# Design review: a minibinder for a Ruminococcus plasmid mobilization protein

The target is a plasmid mobilization protein from Ruminococcus, or possibly one domain of it. Its site is a mostly helical surface in the C-terminal half of the sequence, mixing hydrophobic and charged side chains and taking in an adjoining loop.

Target sequence: MRADYDLKNKKTSITMTDEDYSIIERKARLKGMKISPYMVDCAVHNDDKLTPEIKAKIQTIINEACSIVSQYDRAAAEYIHEEGKKIWSW

The starting binder, 69 residues with three helices: MSEKIKTIFEGLKALREMRKTGASPSMEQQIELIDTLEKIRKSGLSKIDQIVLLKEALRKFAEEAIKNQ

This is the structural model for those sequences.
């Protein structure tokens, strides 16, 4: 017989407002979960949006591409610049 | 050079489609992208060749995010 041990071996303390606690606790209860596992589940699976780090890296790559391409084809560089702005404001 | 510029355009297009469709990459996909981008930056390749590879990595990232919606 093999037991799958719980790998929850990291602890952290989280401070929040009473209002936020009440909202999170209610949502956890609706899903049949205790509050801590609910928060972990949301954080692990709530990666549907780009992090600030990735957004910054993407913008840096766009800017560098624009700078390099401008040395060869100014119209293409303008296209890169304008399309790069549209990524964030669709 | 023309082909390199075309690759840059394809990467931009894919990113725009990802944003327009509301597709969102997982955190794991974002971590994997960061690792890939760092490897390309440290590759020793010319700046233009790095940008081409960086844009290709971004294109694949965006396409995978769209597939997972």
């Amino acid at each position: 017989m093999r037991a799958d041990y719980d790998l929850k071996n990291k602890k952290t303390s989280i401070t929040m407002t009473d209002e936020d606690y009440s909202i999170i606790e209610r949502k956890a209860r609706l899903k049949g979960m205790k509050i801590s596992p609910y928060m972990v589940d949301c954080a692990v699976h709530n990666d549907d949006k780009l992090t600030p780090e990735i957004k910054a890296k993407i913008q840096t790559i766009i800017n560098e591409a624009c700078s390099i391409v401008s040395q060869y084809d100014r119209a293409a560089a303008e296209y890169i610049h304008e399309e790069g702005k549209k990524i964030w404001s669709w | 050079m023309s082909e390199k510029i075309k690759t840059i355009f394809e990467g931009l297009k894919a990113l725009r489609e990802m944003r327009k469709t509301g597709a969102s990459p997982s955190m794991e996909q974002q971590i994997e992208l960061i690792d890939t981008l760092e490897k390309i930056r440290k590759s020793g390749l010319s700046k233009i060749d790095q940008i081409v590879l960086l844009k290709e990595a971004l294109r694949k990232f965006a396409e995978e995010a769209i597939k997972n919606q």

Nothing here is measured in a lab: all structures and outcomes are computed predictions. Each variant is compared with the parent sequence, the best design up to that point.

## Ser26 to Arg

If Ser26 becomes Arg, the binder is predicted to bind far worse. Ser26 sits in a binder loop without a steady target contact, yet with Arg there the complex cannot be modelled reliably. The contacts do not explain the loss, and Ser26 stays.

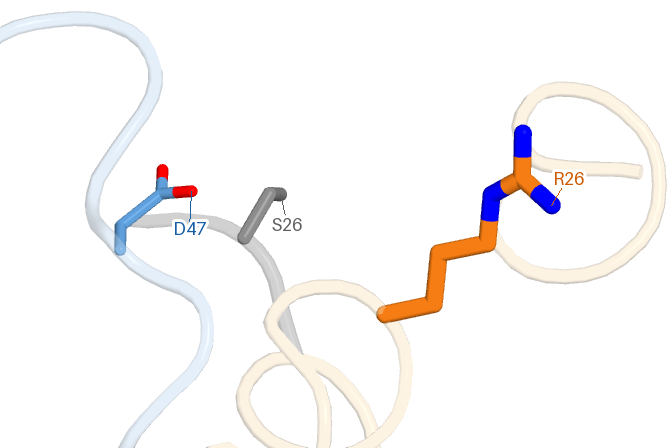
Ser26 to Arg, laid onto the parent's pose near target Asp47, with the old side chain gray, the new one orange and the target blue. These views use one predicted model apiece and draw its polar contacts as dashes; the discussion ignores those that don't recur across predictions.

## Ile5 to Val

Ile5 to Val leaves a much weaker binder in the prediction. In the binder's first helix, Ile5 rests against target Val69, whereas the variant has no dependable placement. Valine is one carbon shorter, so this end of the interface may need isoleucine's reach. Ile5 is retained.

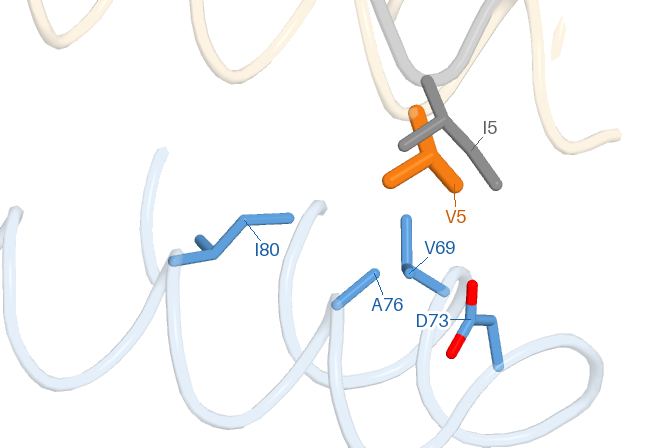
Ile5 to Val, laid onto the parent's pose, with target Val69, Asp73, Ala76 and Ile80.

## Phe9 to Leu

Carrying Phe9 to Leu, the binder is predicted to bind better than the parent sequence. In the first helix, Phe9 touches target Ala76, Tyr79 and Ile80, and Leu keeps the latter two. Binder Leu12 now reaches target Glu83 and binder Ser24 hydrogen-bonds to the backbone of target Lys49, although binder Ile8 leaves target Ala65 and Ile80. A smaller, more flexible hydrophobic group may let the helix settle more comfortably. Leu9 is carried forward.

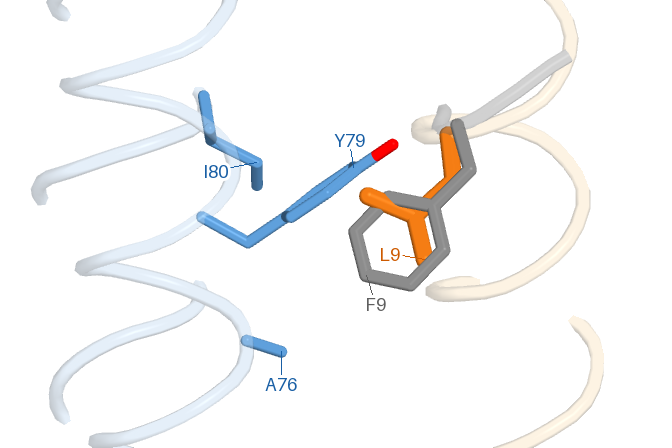
Phe9 to Leu, with target Ala76, Tyr79 and Ile80.

## Leu58 to Phe

With Leu58 changed to Phe, the binder is expected to attach far less firmly. Both side chains meet target Ile58 and Ile61 from the third helix. Farther away, binder Ser24 loses its hydrogen bond and packing with target Asp48, and binder Leu12 leaves target Glu83. The ring may shift how this parent sits on the target, and it is not adopted.

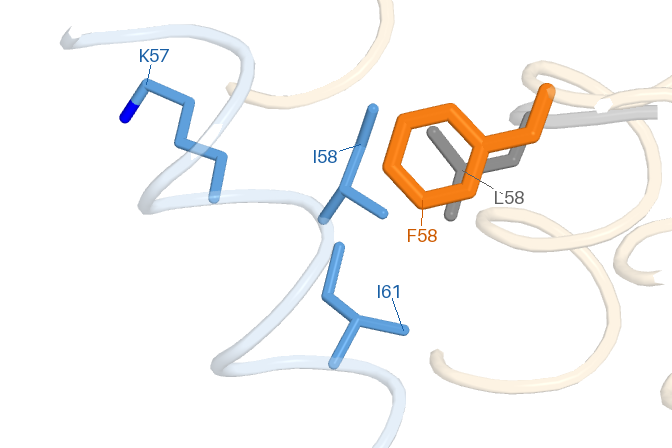
Leu58 to Phe, with target Lys57, Ile58 and Ile61.

## Ile5 to Phe and Met27 to His

Ile5 to Phe with Met27 to His renders the binder far less potent in predicted binding. Phe5 keeps target Val69 and adds Ala76, but His27, in the second helix, gives up methionine's contact with target Thr51. Binder Arg19 also stops packing against target Ile87. Either the added bulk or the lost methionine could be responsible, and neither replacement is kept.

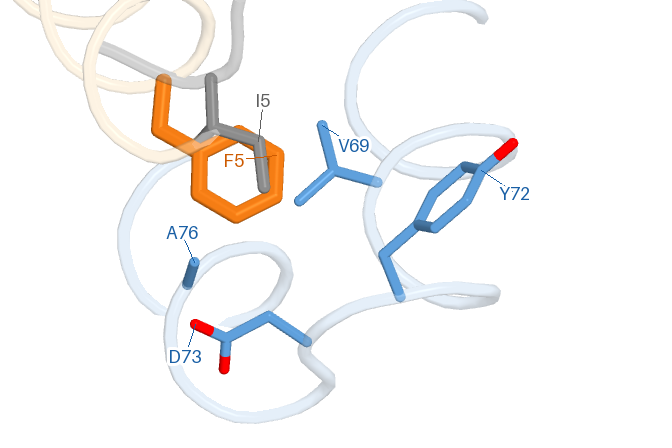
Ile5 to Phe, with target Val69, Tyr72, Asp73 and Ala76.

## Leu58 to Arg

If Leu58 becomes Arg, predicted binding is far worse. Leucine lies against target Ile58 and Ile61, while the variant yields no trustworthy arrangement of the two chains. The likely cause is the cost of burying a charge against two isoleucines. The parent sequence stands.

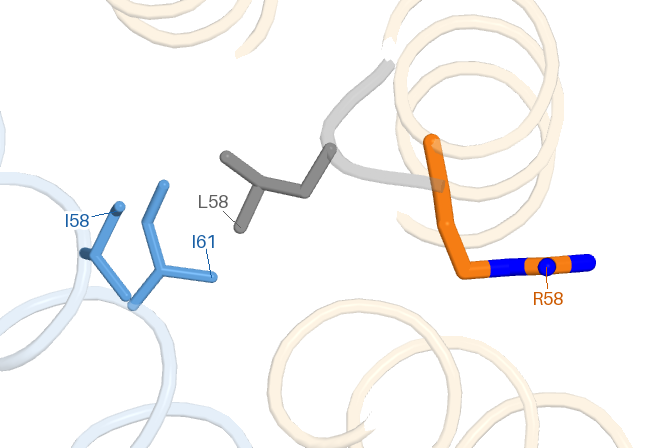
Leu58 to Arg, laid onto the parent's pose, with target Ile58 and Ile61.

## Arg41 to Lys

Arg41 to Lys leaves a weaker binder, as modelled. Either residue forms a salt bridge from the second helix to target Glu64. Elsewhere, binder Ile8 gains target Ile80 and binder Leu12 loses target Glu83. Charge alone seems insufficient, perhaps because arginine's flat guanidinium group offers a carboxylate better hydrogen-bond geometry. Arg41 stays.

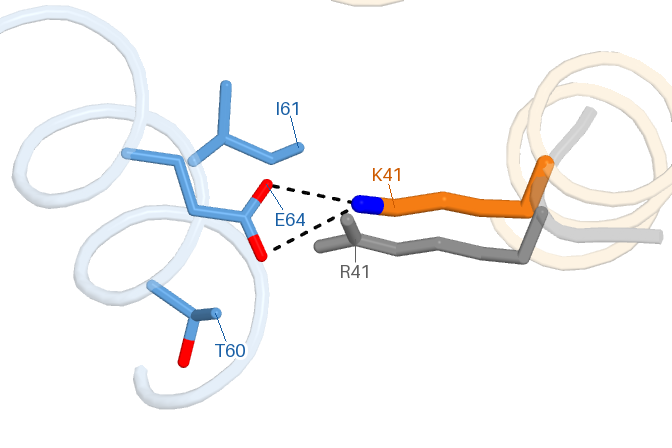
Arg41 to Lys, with target Thr60, Ile61 and Glu64.

## Met27 to Tyr and Gln30 to Asn

Carrying Met27 to Tyr and Gln30 to Asn, the binder is computed to bind far worse than the parent sequence. From the second helix, Gln30 hydrogen-bonds to the backbone of target Lys49 and Thr51 and to the Thr51 side chain, while touching Leu50 and Ile54. Asn keeps only the Ile54 contact, probably because its amide no longer reaches the loop. Tyr27 also loses target Thr51, so the blame cannot be assigned to one replacement. Both are dropped.

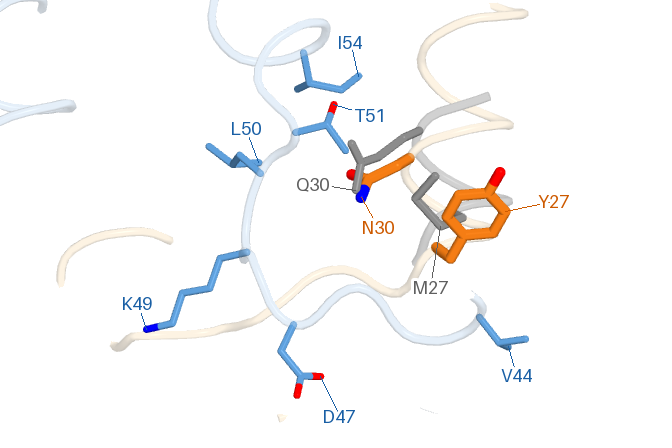
Gln30 to Asn and Met27 to Tyr, with target residues including Lys49, Leu50, Thr51 and Ile54.

## Ser24 to Ile and Leu54 to Met

With Ser24 to Ile and Leu54 to Met, the binder is expected to attach more firmly. In the binder loop, Ile24 gives up serine's hydrogen bonds to the backbone of target Asp48 and Lys49 but lies against both residues. In the third helix, Met54 touches target Ile61 as leucine does. Broader loop packing or methionine's flexibility could supply the gain, but neither is tested alone. Both join the parent sequence.

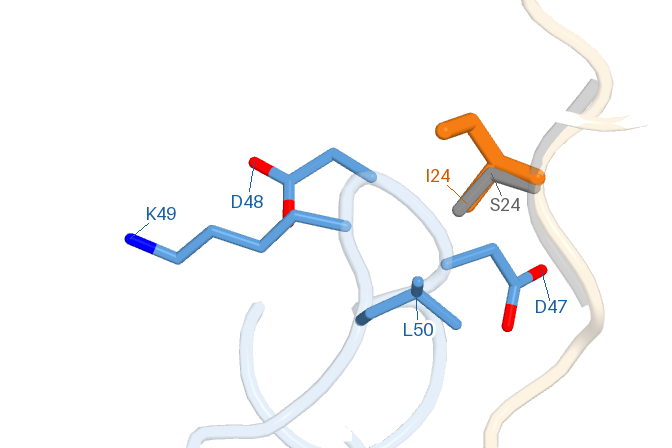
Ser24 to Ile, with target Asp47, Asp48, Lys49 and Leu50.

## Met54 to Tyr and Leu58 to Met

Met54 to Tyr with Leu58 to Met makes for a far less potent binder in the prediction. Tyr54 still meets target Ile61, but Met58 loses it and holds only target Ile58. Binder Leu12, Arg19 and Leu37 also shed contacts, despite gains at binder Ile8 and Arg16. Crowding by the tyrosine ring is plausible, though the two effects cannot be separated. Neither replacement is retained.

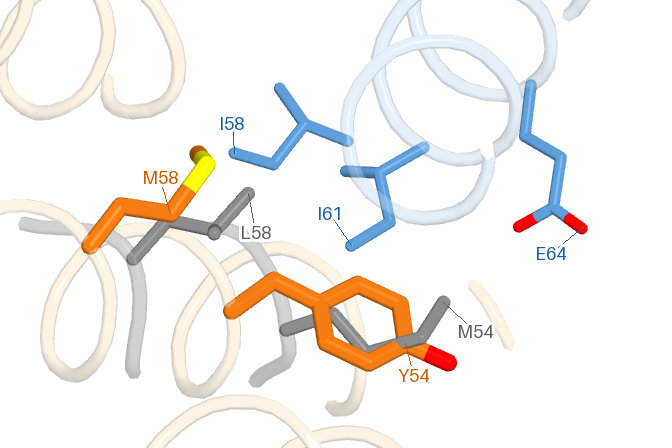
Met54 to Tyr and Leu58 to Met, with target Ile58, Ile61 and Glu64.

## Leu58 to Phe, alongside Ile24 and Met54

If Leu58 becomes Phe in this parent sequence, the binder is predicted to bind worse. The ring keeps target Ile58 and Ile61, but nearby binder Lys55 loses its contact with Ile61, suggesting competition for space. The penalty is smaller than in the earlier background, and Leu58 remains.

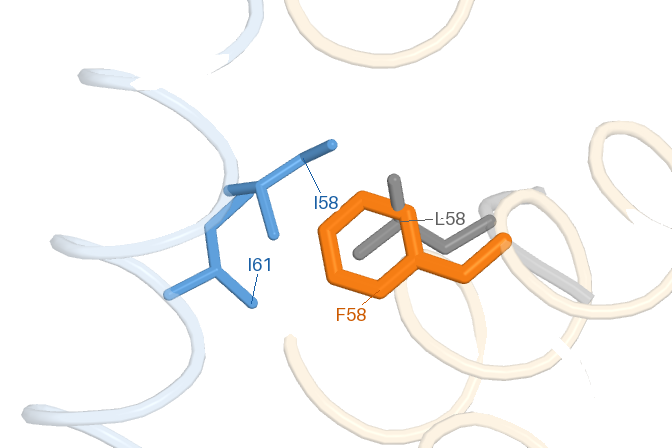
Leu58 to Phe, with target Ile58 and Ile61.

## Met54 to Phe

Met54 to Phe leaves a much weaker binder by prediction. Contact with target Ile61 survives, and binder Ile5 and Ile8 gain packing. However, binder Arg19 loses its hydrogen bond to the target Ile87 backbone, and binder Leu37 and Lys47 part from target Lys57 and Glu64, respectively. Together with the tyrosine variant, this suggests that a rigid ring here disturbs the wider interface. Met54 stays.

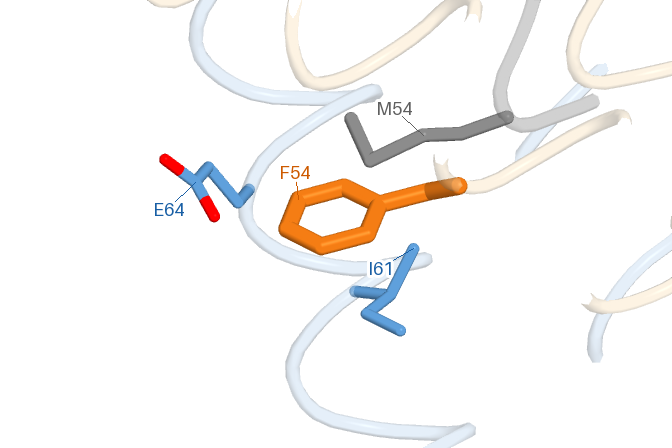
Met54 to Phe, with target Ile61 and Glu64.

## Lys55 to Phe

Carrying Lys55 to Phe, the binder is modelled as binding better than the parent sequence. From the third helix, lysine touches only target Ile61, whereas Phe covers Ile61, Ile62 and Ala65. Binder Ile8 also regains target Ala65 and Ile80. A nonpolar ring probably suits this hydrophobic patch better than a charged chain, and the small alanine may leave room for it. The gain comes despite some lost packing elsewhere and binder Arg16 approaching the like-charged target Lys86. Phe55 is carried forward.

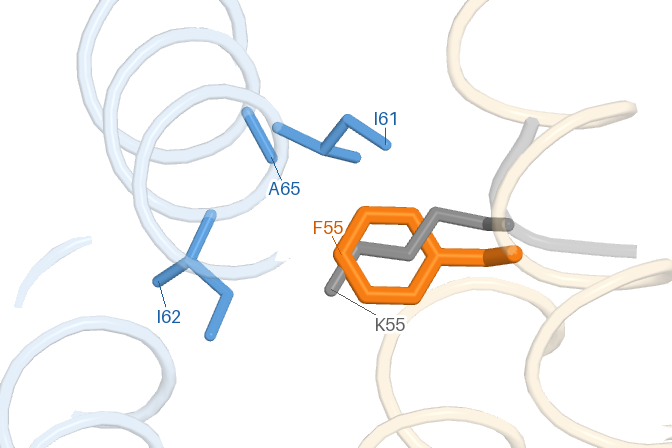
Lys55 to Phe, with target Ile61, Ile62 and Ala65.

## Ile48 to Leu

With Ile48 changed to Leu, the binder is expected to attach about as firmly as before. Either isomer reaches target Ile68 from the third helix, although binder Lys47 loses that contact in the variant. Branching seems to matter little here, and the parent sequence keeps Ile48.

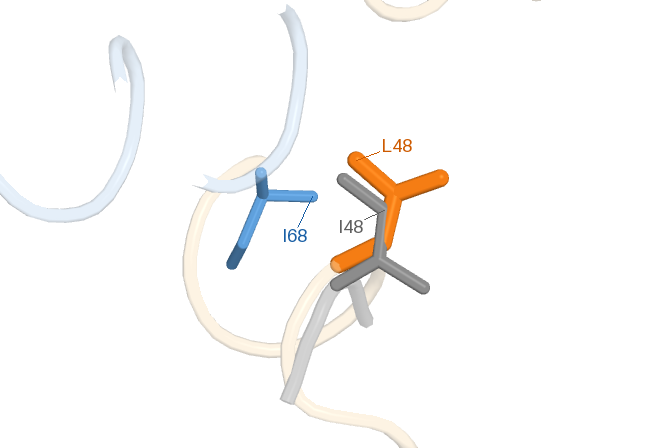
Ile48 to Leu, with target Ile68.

## Ser26 to Ile

Ser26 to Ile yields a binder of about equal predicted potency. Neither side chain engages the target consistently from this loop. The position tolerates isoleucine, so the arginine result may reflect charge, length or the different parent. Ser26 is kept.

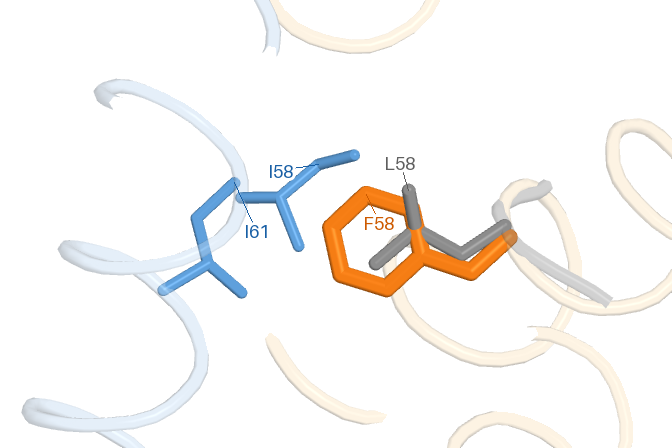
Leu58 to Phe, with target Ile58 and Ile61.

## Leu58 to Phe, alongside Phe55

This variant precedes Ser26 to Ile in the order of testing and shares its parent sequence. If Leu58 becomes Phe here, the binder is predicted to bind about equally well. Contacts with target Ile58 and Ile61 persist, binder Arg19 gains target Trp88, and binder Ile8 and Ile51 lose target Ala65 and Glu64, respectively. Binder Phe55 may secure this region enough to absorb a previously costly change. Leu58 stays.

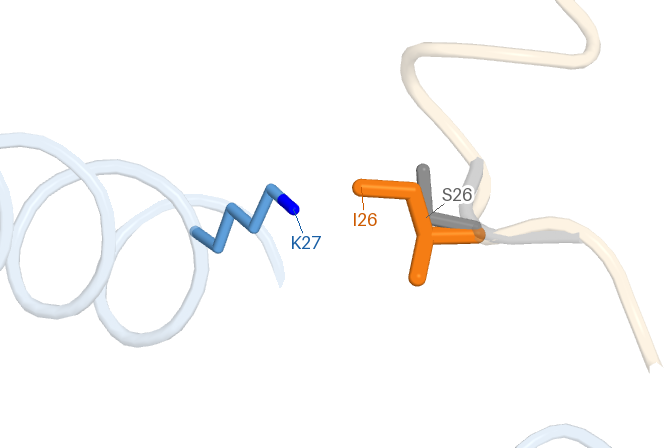
Ser26 to Ile, with the parent laid onto the variant's pose and target Lys27 drawn.

## Leu58 to Val

Leu58 to Val leaves a roughly equally good binder in the prediction. Valine loses target Ile58 and only grazes Ile61. Binder Arg19 gains packing and a backbone hydrogen bond with target Trp88, while binder Arg16, Gln30 and Leu37 lose some packing. With Phe55 present, close contact from binder position 58 appears dispensable. The parent sequence is unchanged.

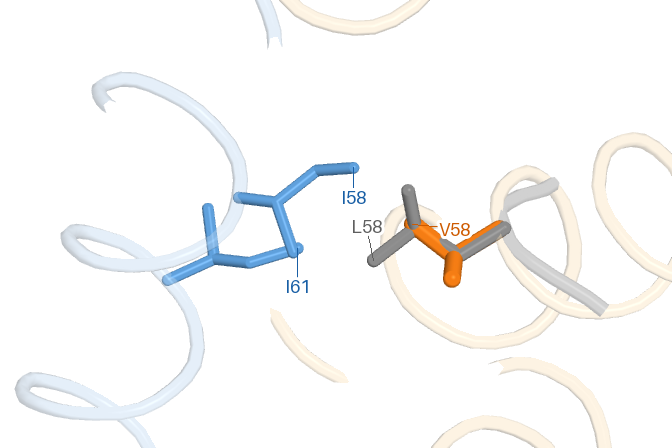
Leu58 to Val, with target Ile58 and Ile61.

## The resulting design

The best design combines Phe9 to Leu, Ser24 to Ile, Leu54 to Met and Lys55 to Phe. It is predicted to bind far better than the start, and its interface is modelled with confidence.

Final sequence: MSEKIKTILEGLKALREMRKTGAIPSMEQQIELIDTLEKIRKSGLSKIDQIVLMFEALRKFAEEAIKNQ

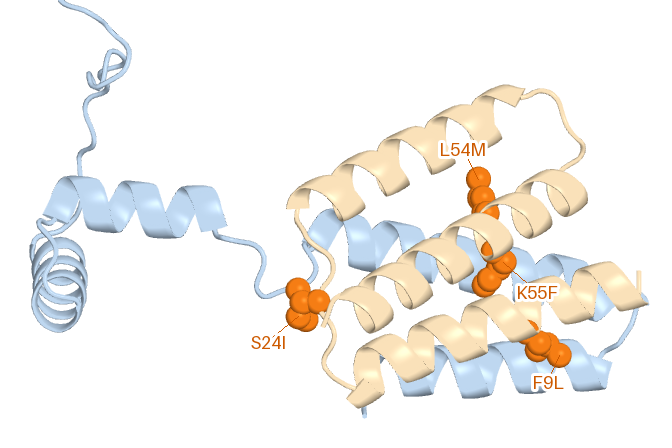
The whole final complex, with the target pale blue, the binder pale orange and side chains that differ from the start as orange spheres.

## What this target wants from a binder

The predictions favor hydrophobic coverage of target Ile58, Ile61, Ile62 and Ala65, with shape chosen position by position. The binder does best with an aromatic ring at 55 and a flexible aliphatic chain at 54. Leucine is the dependable choice at 58, where Phe and Val match it in the presence of Phe55. On the binder's first helix, Ile5 and Leu9 suit the surface around target Val69, Tyr79 and Ile80.

At the target loop from Asp48 to Thr51, the favored binder pairs Gln30's hydrogen bonds with packing from Met27 and Ile24, the last supported only together with Met54. Opposite target Glu64, Arg41 is preferred over lysine.

In the binder, the predictions argue against arginine at 26 or 58, rings at 54, valine at 5, and the paired replacements that remove Met27 along with Ile5 or Gln30. Extra contacts alone do not assure a predicted gain, and a replacement deserves retesting when its neighbors change.